Biochemist: The target is an SDR family NAD(P)-dependent oxidoreductase from Acinetobacter baumannii.

Target sequence: MKKITKQNILITGASSGVGKMLVKELKSVFNIVTISRRVENIIKDNPEVMAYSCDVSNKVELLETLDLINRKVGHCSYIINCAGVLDAGLSSFTNI

Starting antibody Fv, numbered sequentially along each chain: VH: EVKLVESGGGLVQPGGSLSLSCAASGFTFSDYAMTWVRQPPGKALEWLALIYSKSRGETTEYSASVKGRFTISRDNSQSILYLQMNALRAEDSATYYCTRDRYSPPFLDYWGQGTTLTVSS VL: DIQMTQSPASLSVSVGETVTITCRATKNVNFDVAWYQQKQGRSPQLLVYAADLLKDGVPSRFSGSGSGTQFSLRINSLQSEDFGNYYCQHHYMGPFTFGGGTKLEIK

Here is the predicted structure of the unmutated complex.
Amino acid sequence: MKKITKQNILITGASSGVGKMLVKELKSVFNIVTISRRVENIIKDNPEVMAYSCDVSNKVELLETLDLINRKVGHCSYIINCAGVLDAGLSSFTNI
Amino acid sequence: EVKLVESGGGLVQPGGSLSLSCAASGFTFSDYAMTWVRQPPGKALEWLALIYSKSRGETTEYSASVKGRFTISRDNSQSILYLQMNALRAEDSATYYCTRDRYSPPFLDYWGQGTTLTVSS
Amino acid sequence: DIQMTQSPASLSVSVGETVTITCRATKNVNFDVAWYQQKQGRSPQLLVYAADLLKDGVPSRFSGSGSGTQFSLRINSLQSEDFGNYYCQHHYMGPFTFGGGTKLEIK
Repeated sequence: MKKITKQNILITGASSGVGKMLVKELKSVFNIVTISRRVENIIKDNPEVMAYSCDVSNKVELLETLDLINRKVGHCSYIINCAGVLDAGLSSFTNI
Repeated sequence: EVKLVESGGGLVQPGGSLSLSCAASGFTFSDYAMTWVRQPPGKALEWLALIYSKSRGETTEYSASVKGRFTISRDNSQSILYLQMNALRAEDSATYYCTRDRYSPPFLDYWGQGTTLTVSS
Repeated sequence: DIQMTQSPASLSVSVGETVTITCRATKNVNFDVAWYQQKQGRSPQLLVYAADLLKDGVPSRFSGSGSGTQFSLRINSLQSEDFGNYYCQHHYMGPFTFGGGTKLEIK
């Protein structure tokens, strides 16, 4: 059986709702990177998750956060946007 | 080039009031949180107050040492940060720094030169 | 409120030595810790952000490490310009408190 190497997945809006459920369901399969305005409950419930505080509706925050993720974690193979806001910065990150 | 310039420091008697301002340039001021930090002579840095960006509703946070006496505010059209200080005490004597608070990573990446407040009879 | 306990309060060391300054947070602050250097008569300057990332232009002899509640700043091969005061700060949840500082003096 081929050994499974976890890929990085970025989930926005991870502090509540669908995003929170996805973190819980996917953390055994993926290295989870999250973006949400609040991170304390994510970290408490999922200490292995790389959680980043960011308001995705603020373009400066988003671009700085994506740069920080790239520097600390590197490439993310998948992105799930649960924040409810589509931003050009997220589109640029997914294309790189 | 990011630039922060504080002004308004001086000598005030106990119980007095003073307003500090910080002129900001070189960045889109309304996109950033801004923070006041003070340092009494020969002592450690003390975080005082933060005002969030326009997109985060310009909400405020205060240290317990100044809450109720100090008010942080901003004028985004003029790119000015303010600190209104009331009921001043001798222990408020310090150099006051204006700082830009970066969201991500969340750190104080630019500092002004400071303005000095002395509270003395 | 989250408190940062910084140690040591002071160090007397020689040029060329390696030093380590530590900070302990009273609660998990993730990686949201920064380190600042303040030289006499000057404003503080950012050295390290996000626990272990160097600000552009900071010499590589500086390094940060840690996560959660334990953090360190290491200075390898200390230079004469490195003497001054060092502060940690968390930026996890307000109030965003500083450590008490470490004075680094020439021996």

Structural biologist: All structures and binding effects here are computed estimates that experiments would need to confirm.

Biochemist: Would the antibody bind better or worse with heavy Y32H and R56M?

Structural biologist: Worse, by prediction. Originally heavy Y32 touches target V60, and heavy R56 forms a salt bridge with target E61. The candidate has no reliable placement, so the cause is unclear.

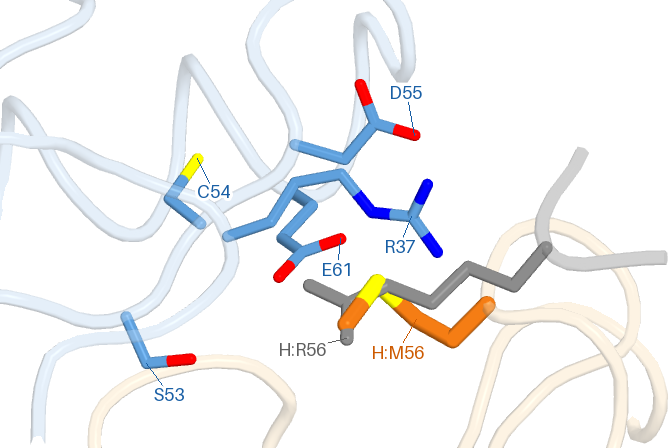
Heavy R56M near target R37 and E61, with the old side chain gray, the new orange and target residues blue. The close-ups each come from a single predicted structure, whose polar contacts are dashed; the discussion ignores those that don't recur across predictions.

Biochemist: How do heavy R56H and R102H affect affinity?

Structural biologist: Predicted affinity decreases. The arginines pair with target E61 and E64, which mostly neutral histidines would probably do poorly, though no dependable pose emerges.

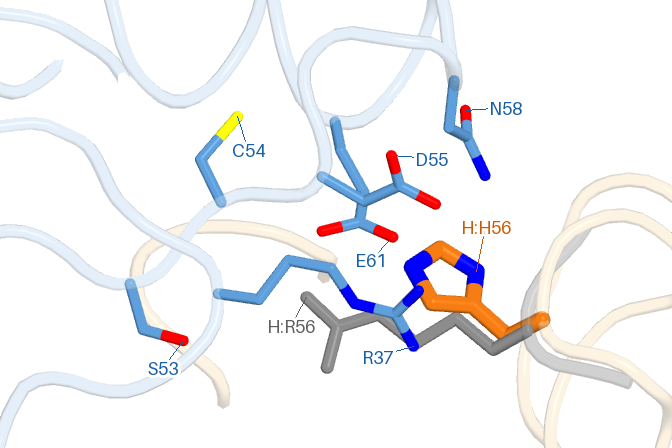
Heavy R56H, overlaid on the earlier pose, near target R37 and E61.

Biochemist: Could heavy R56M with light Y92R boost binding?

Structural biologist: Yes, predicted binding improves, making this the reference. The pose shifts, and heavy M56 lies against target R37, S53, C54 and D55, giving up a salt bridge but presumably escaping repulsion from R37. Light Y92 only grazes the target, whereas arginine rests on target I43 and hydrogen-bonds to the P47 and V49 backbone. Either substitution could contribute.

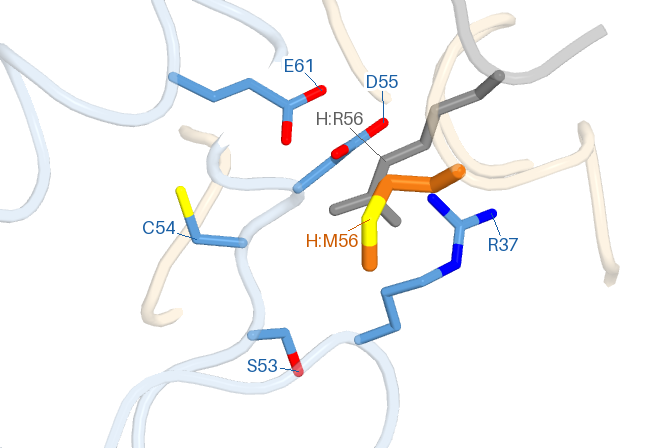
Heavy R56M beside target R37, S53, C54 and D55.

Biochemist: Is binding better or worse after heavy S104R and light M93F?

Structural biologist: Worse, the prediction suggests. Heavy R104 keeps serine's bond to the target S53 backbone but trades Y52 contact for C54 and T65. Light F93 retains target I43 and loses E40. Either bulkier residue may fit less well.

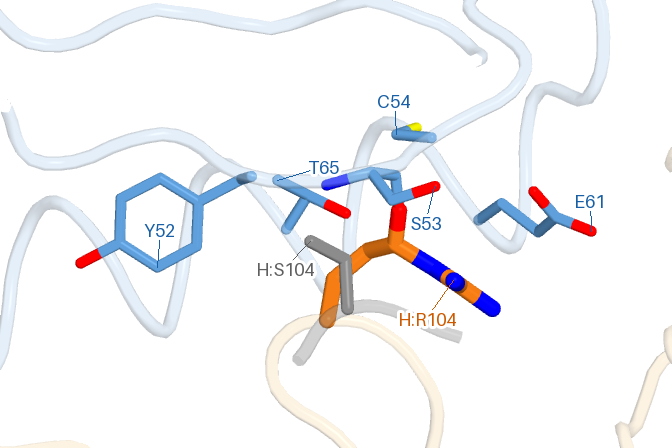
Heavy S104R among target Y52, S53, C54 and T65.

Biochemist: Evaluate heavy M56Y with light D52E.

Structural biologist: Computed affinity falls sharply. Heavy Y56 adds hydrogen bonds to target E61 and the C54 and D55 backbone, while heavy S55 loses its bond to target E61. Light E52 preserves the salt bridge to target K72. These contacts don't explain so large a drop.

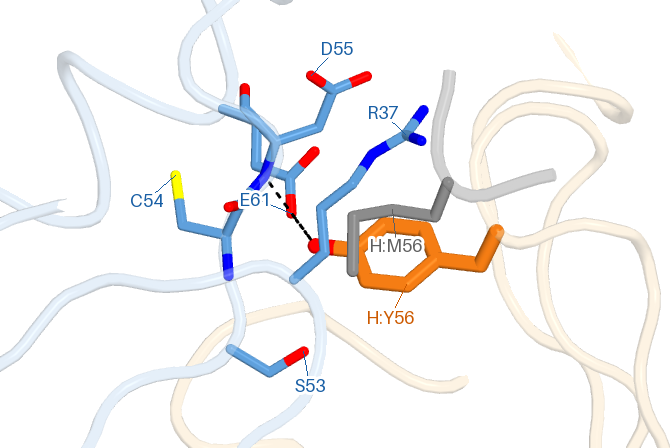
Heavy M56Y near target C54, D55 and E61.

Biochemist: Could light Y49L strengthen binding?

Structural biologist: No, it is expected to stay level, so the reference stands. This framework tyrosine touches target L68 and hydrogen-bonds to R71, while leucine merely brushes L68. Those interactions seem dispensable.

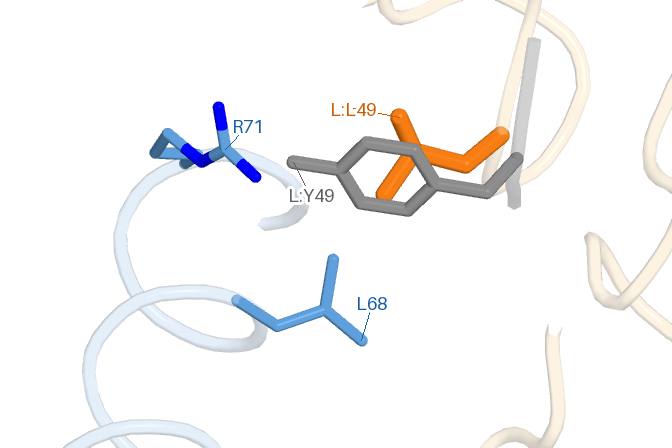
Light Y49L beside target L68 and R71.

Biochemist: Better or worse with heavy G57K and Y103I?

Structural biologist: Neither; predicted binding is similar, and both are dropped. Heavy position 57 hardly reaches target R37 either way. Heavy I103 keeps tyrosine's contact with target E61 and adds V60, without evident benefit.

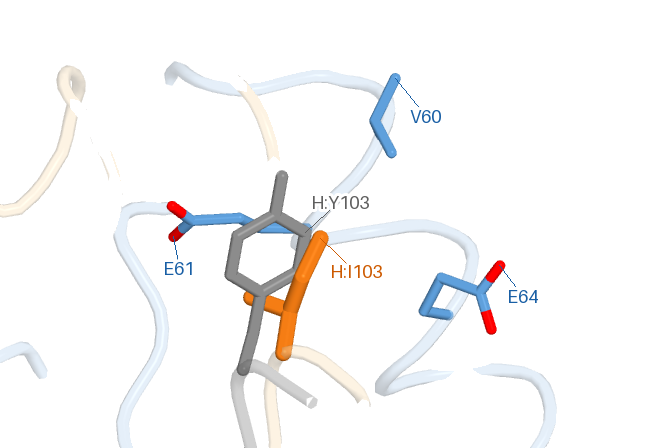
Heavy Y103I near target V60, E61 and E64.

Biochemist: What does light R92Y do to affinity?

Structural biologist: Modelled affinity drops steeply. Restoring tyrosine removes the bonds to the target P47 and V49 backbone. The pose shifts, and heavy S55 and M56 lose their hold on target R37. This isolates light R92 as important, probably because its long, hydrogen-donating side chain anchors the whole arrangement.

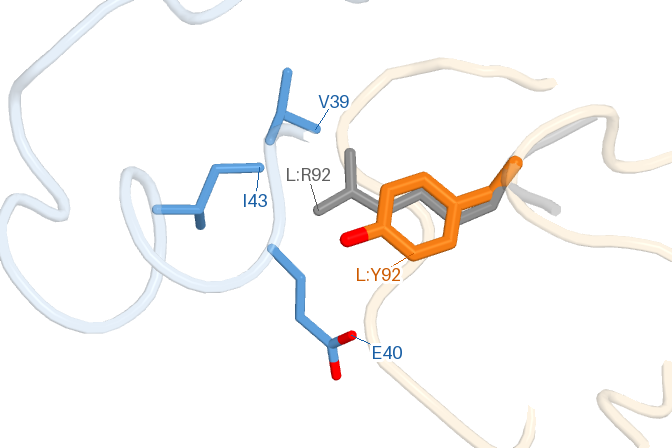
Light R92Y near target V39, E40 and I43, with the old binder overlaid on the new pose.

Biochemist: Could light N30F and M93L boost binding?

Structural biologist: Yes, a gain is predicted, and this becomes the reference. Light N30 only skims target E48, V49 and M50, whereas phenylalanine settles against all three. Light L93 keeps methionine's contacts with target E40 and I43, and light D32 gains a hydrogen bond to target Y52. Burying the ring plausibly helps, but neither substitution is assessed alone.

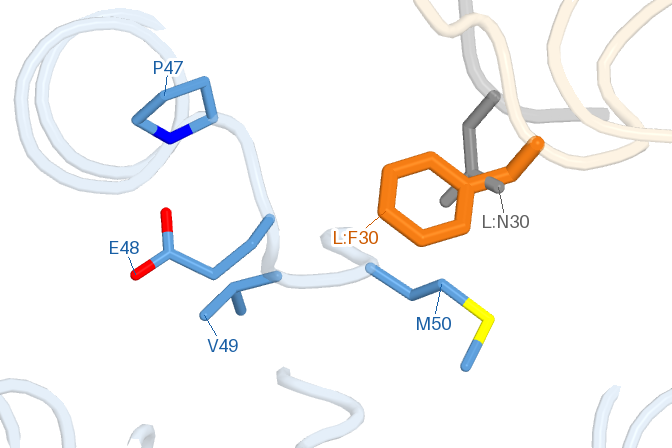
Light N30F beside target E48, V49 and M50.

Biochemist: Would the antibody bind better or worse after light F31L and D52P?

Structural biologist: Far worse, by prediction, with no trustworthy pose. In the reference, light F31 lies against target M50, Y52 and K72, and light D52 pairs with that lysine. Losing both ring and charge may undo this patch, or proline may distort the loop.

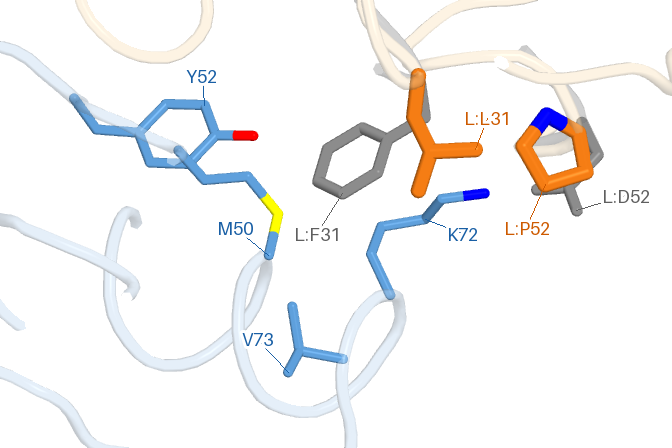
Light F31L and D52P, overlaid on the earlier pose, near target M50, Y52 and K72.

Biochemist: Assess the effect of heavy E58Y.

Structural biologist: Computed affinity shows no discernible change, so the reference stays. Neither residue touches the target consistently, which probably explains it.

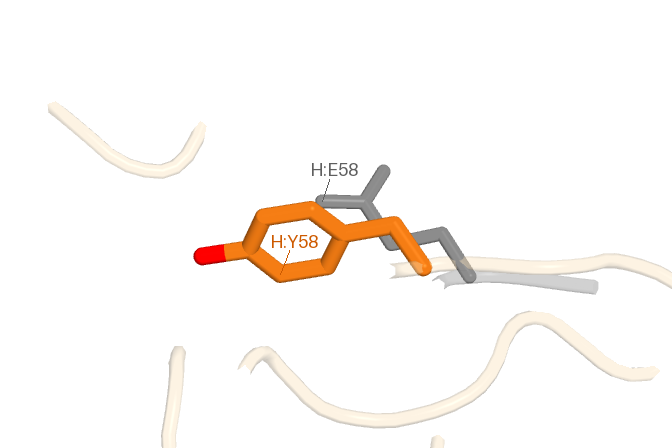
Heavy E58Y, with no target residue close enough to draw.

Biochemist: Might heavy R102L and S104D improve binding?

Structural biologist: No, they are predicted to weaken it greatly. Heavy L102 loses the salt bridge to target E64. Heavy D104 loses serine's hydrogen bonds to target T65 and the S53 backbone. Removing a positive charge while adding a negative one probably suits this acidic helix poorly.

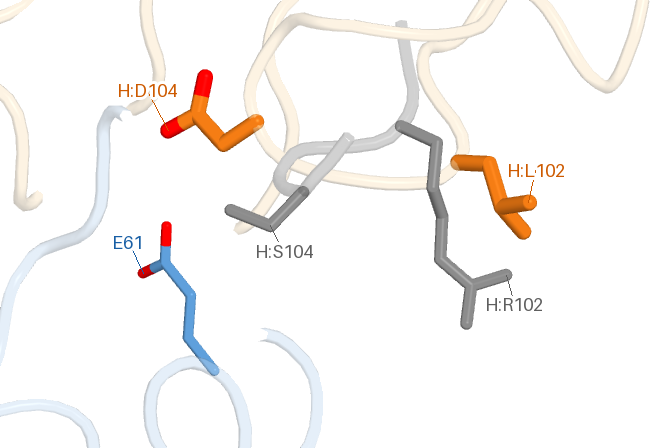
Heavy R102L and S104D near target E61, with the old binder overlaid on the new pose.

Biochemist: Better or worse with heavy R102A alone?

Structural biologist: Worse, as modelled. The bridge to target E64 disappears, as does the bond from heavy S104 to target T65. Arginine therefore seems useful in itself. The previous candidate's larger loss could reflect its aspartate, its leucine or both.

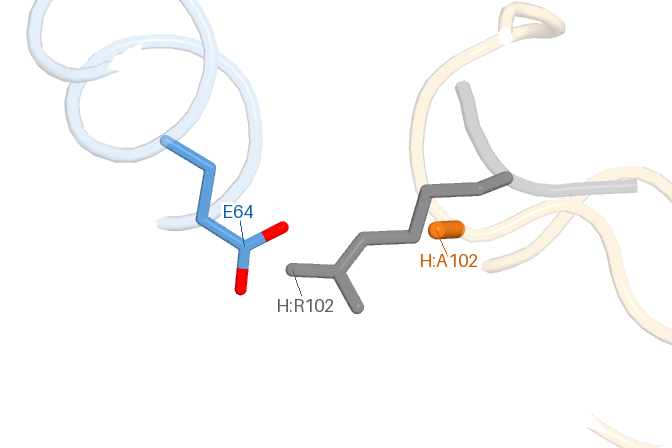
Heavy R102A beside target E64.

Biochemist: How does affinity respond to heavy S55D?

Structural biologist: It is predicted to decrease. The backbone hydrogen bond with target R37 survives, but serine's bond to target E61 goes. The new carboxylate sits near target D55, where repulsion is likely.

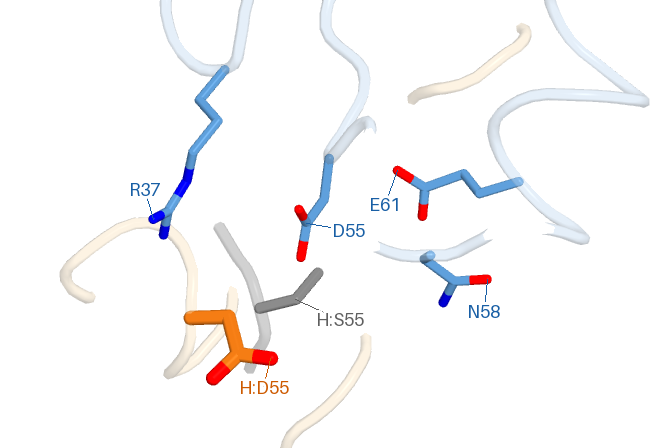
Heavy S55D among target R37, D55 and E61.

Biochemist: Could heavy P105L tighten binding?

Structural biologist: Yes, tighter binding is expected, and this is the new reference. Proline touches target L68, while leucine spans E64 and L68. Neighbouring heavy S104 exchanges its bond to the target S53 backbone for a backbone hydrogen bond with T65. Longer reach and a freer loop may improve the fit against the helix.

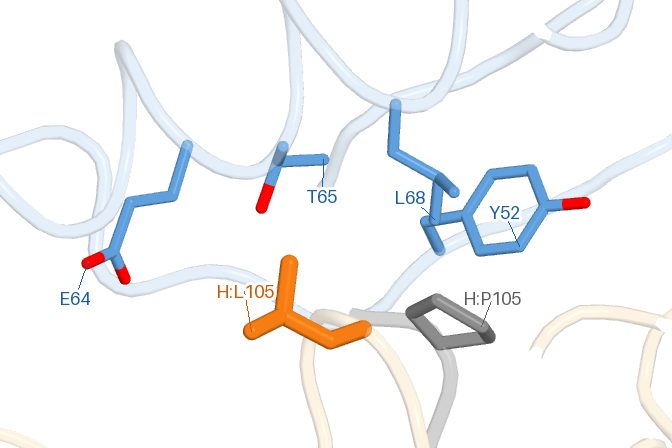
Heavy P105L beside target E64, T65 and L68.

Biochemist: Is binding better or worse with heavy Y103W and light A50P?

Structural biologist: Much worse, in the prediction. Heavy Y103 contacts target S53 and hydrogen-bonds to E61, but tryptophan scarcely reaches S53. Light P50 keeps alanine's contacts with target K72 and adds L68. The lost tyrosine interactions are a plausible cause, though proline may share the blame.

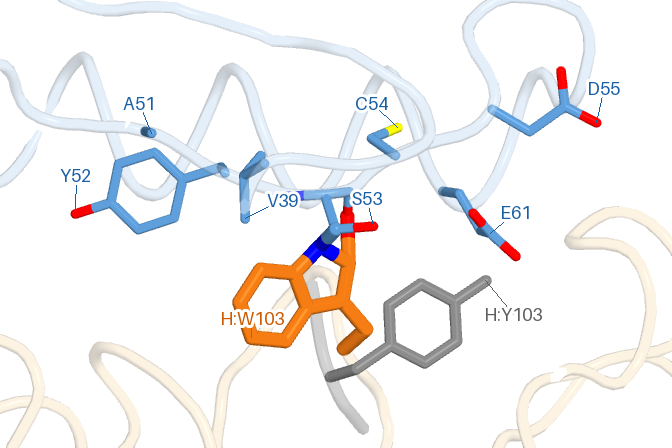
Heavy Y103W near target Y52, S53 and E61.

Biochemist: Evaluate light F31Y.

Structural biologist: Predicted affinity is about the same, so phenylalanine stays. Tyrosine holds target M50 and K72 while losing Y52 and V73, suggesting either ring supplies enough contact.

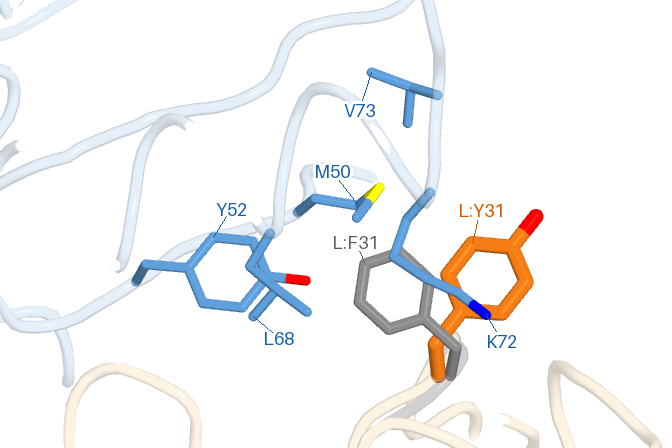
Light F31Y among target M50, Y52, K72 and V73.

Biochemist: Which design comes out best overall?

Structural biologist: The one carrying heavy R56M and P105L with light N30F, Y92R and M93L. It is predicted to bind far better than the start, with a confidently modelled interface.

Final design: VH: EVKLVESGGGLVQPGGSLSLSCAASGFTFSDYAMTWVRQPPGKALEWLALIYSKSMGETTEYSASVKGRFTISRDNSQSILYLQMNALRAEDSATYYCTRDRYSLPFLDYWGQGTTLTVSS VL: DIQMTQSPASLSVSVGETVTITCRATKNVFFDVAWYQQKQGRSPQLLVYAADLLKDGVPSRFSGSGSGTQFSLRINSLQSEDFGNYYCQHHRLGPFTFGGGTKLEIK

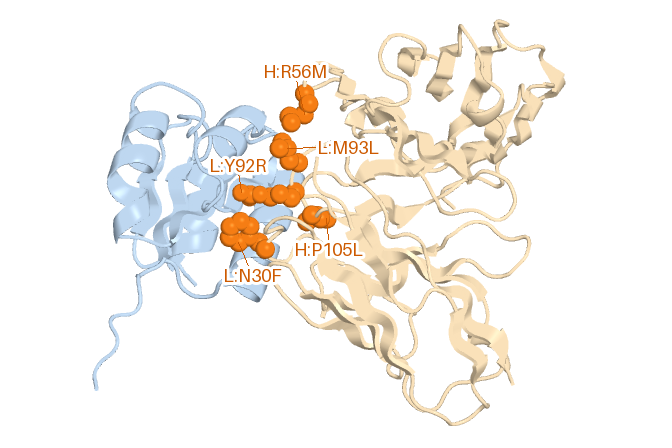
The final complex, with the target pale blue, the binder pale orange and substituted side chains as orange spheres.

Biochemist: What does this target want from a binder?

Structural biologist: On the light chain, the predictions favor arginine at 92, bonding to the backbone of target P47 and V49, and an aromatic ring at 31 against target M50 and K72. Light F30 and L93 are supported as a pair, and light D52 supplies an acidic partner for target K72.

On the heavy chain, they favor arginine at 102 for target E64, leucine at 105 against target E64 and L68, and small, neutral hydrogen-bonding residues at 55 and probably 104. Heavy M56 and Y103 fit around target C54 and E61 respectively, although their evidence comes from paired substitutions.

They argue against an acid at heavy 55 and against removing either key arginine. Candidates with a charge at heavy 104, tyrosine at heavy 56, tryptophan at heavy 103 or proline at light 50 or 52 also fare poorly, though each carries a second substitution that may be responsible.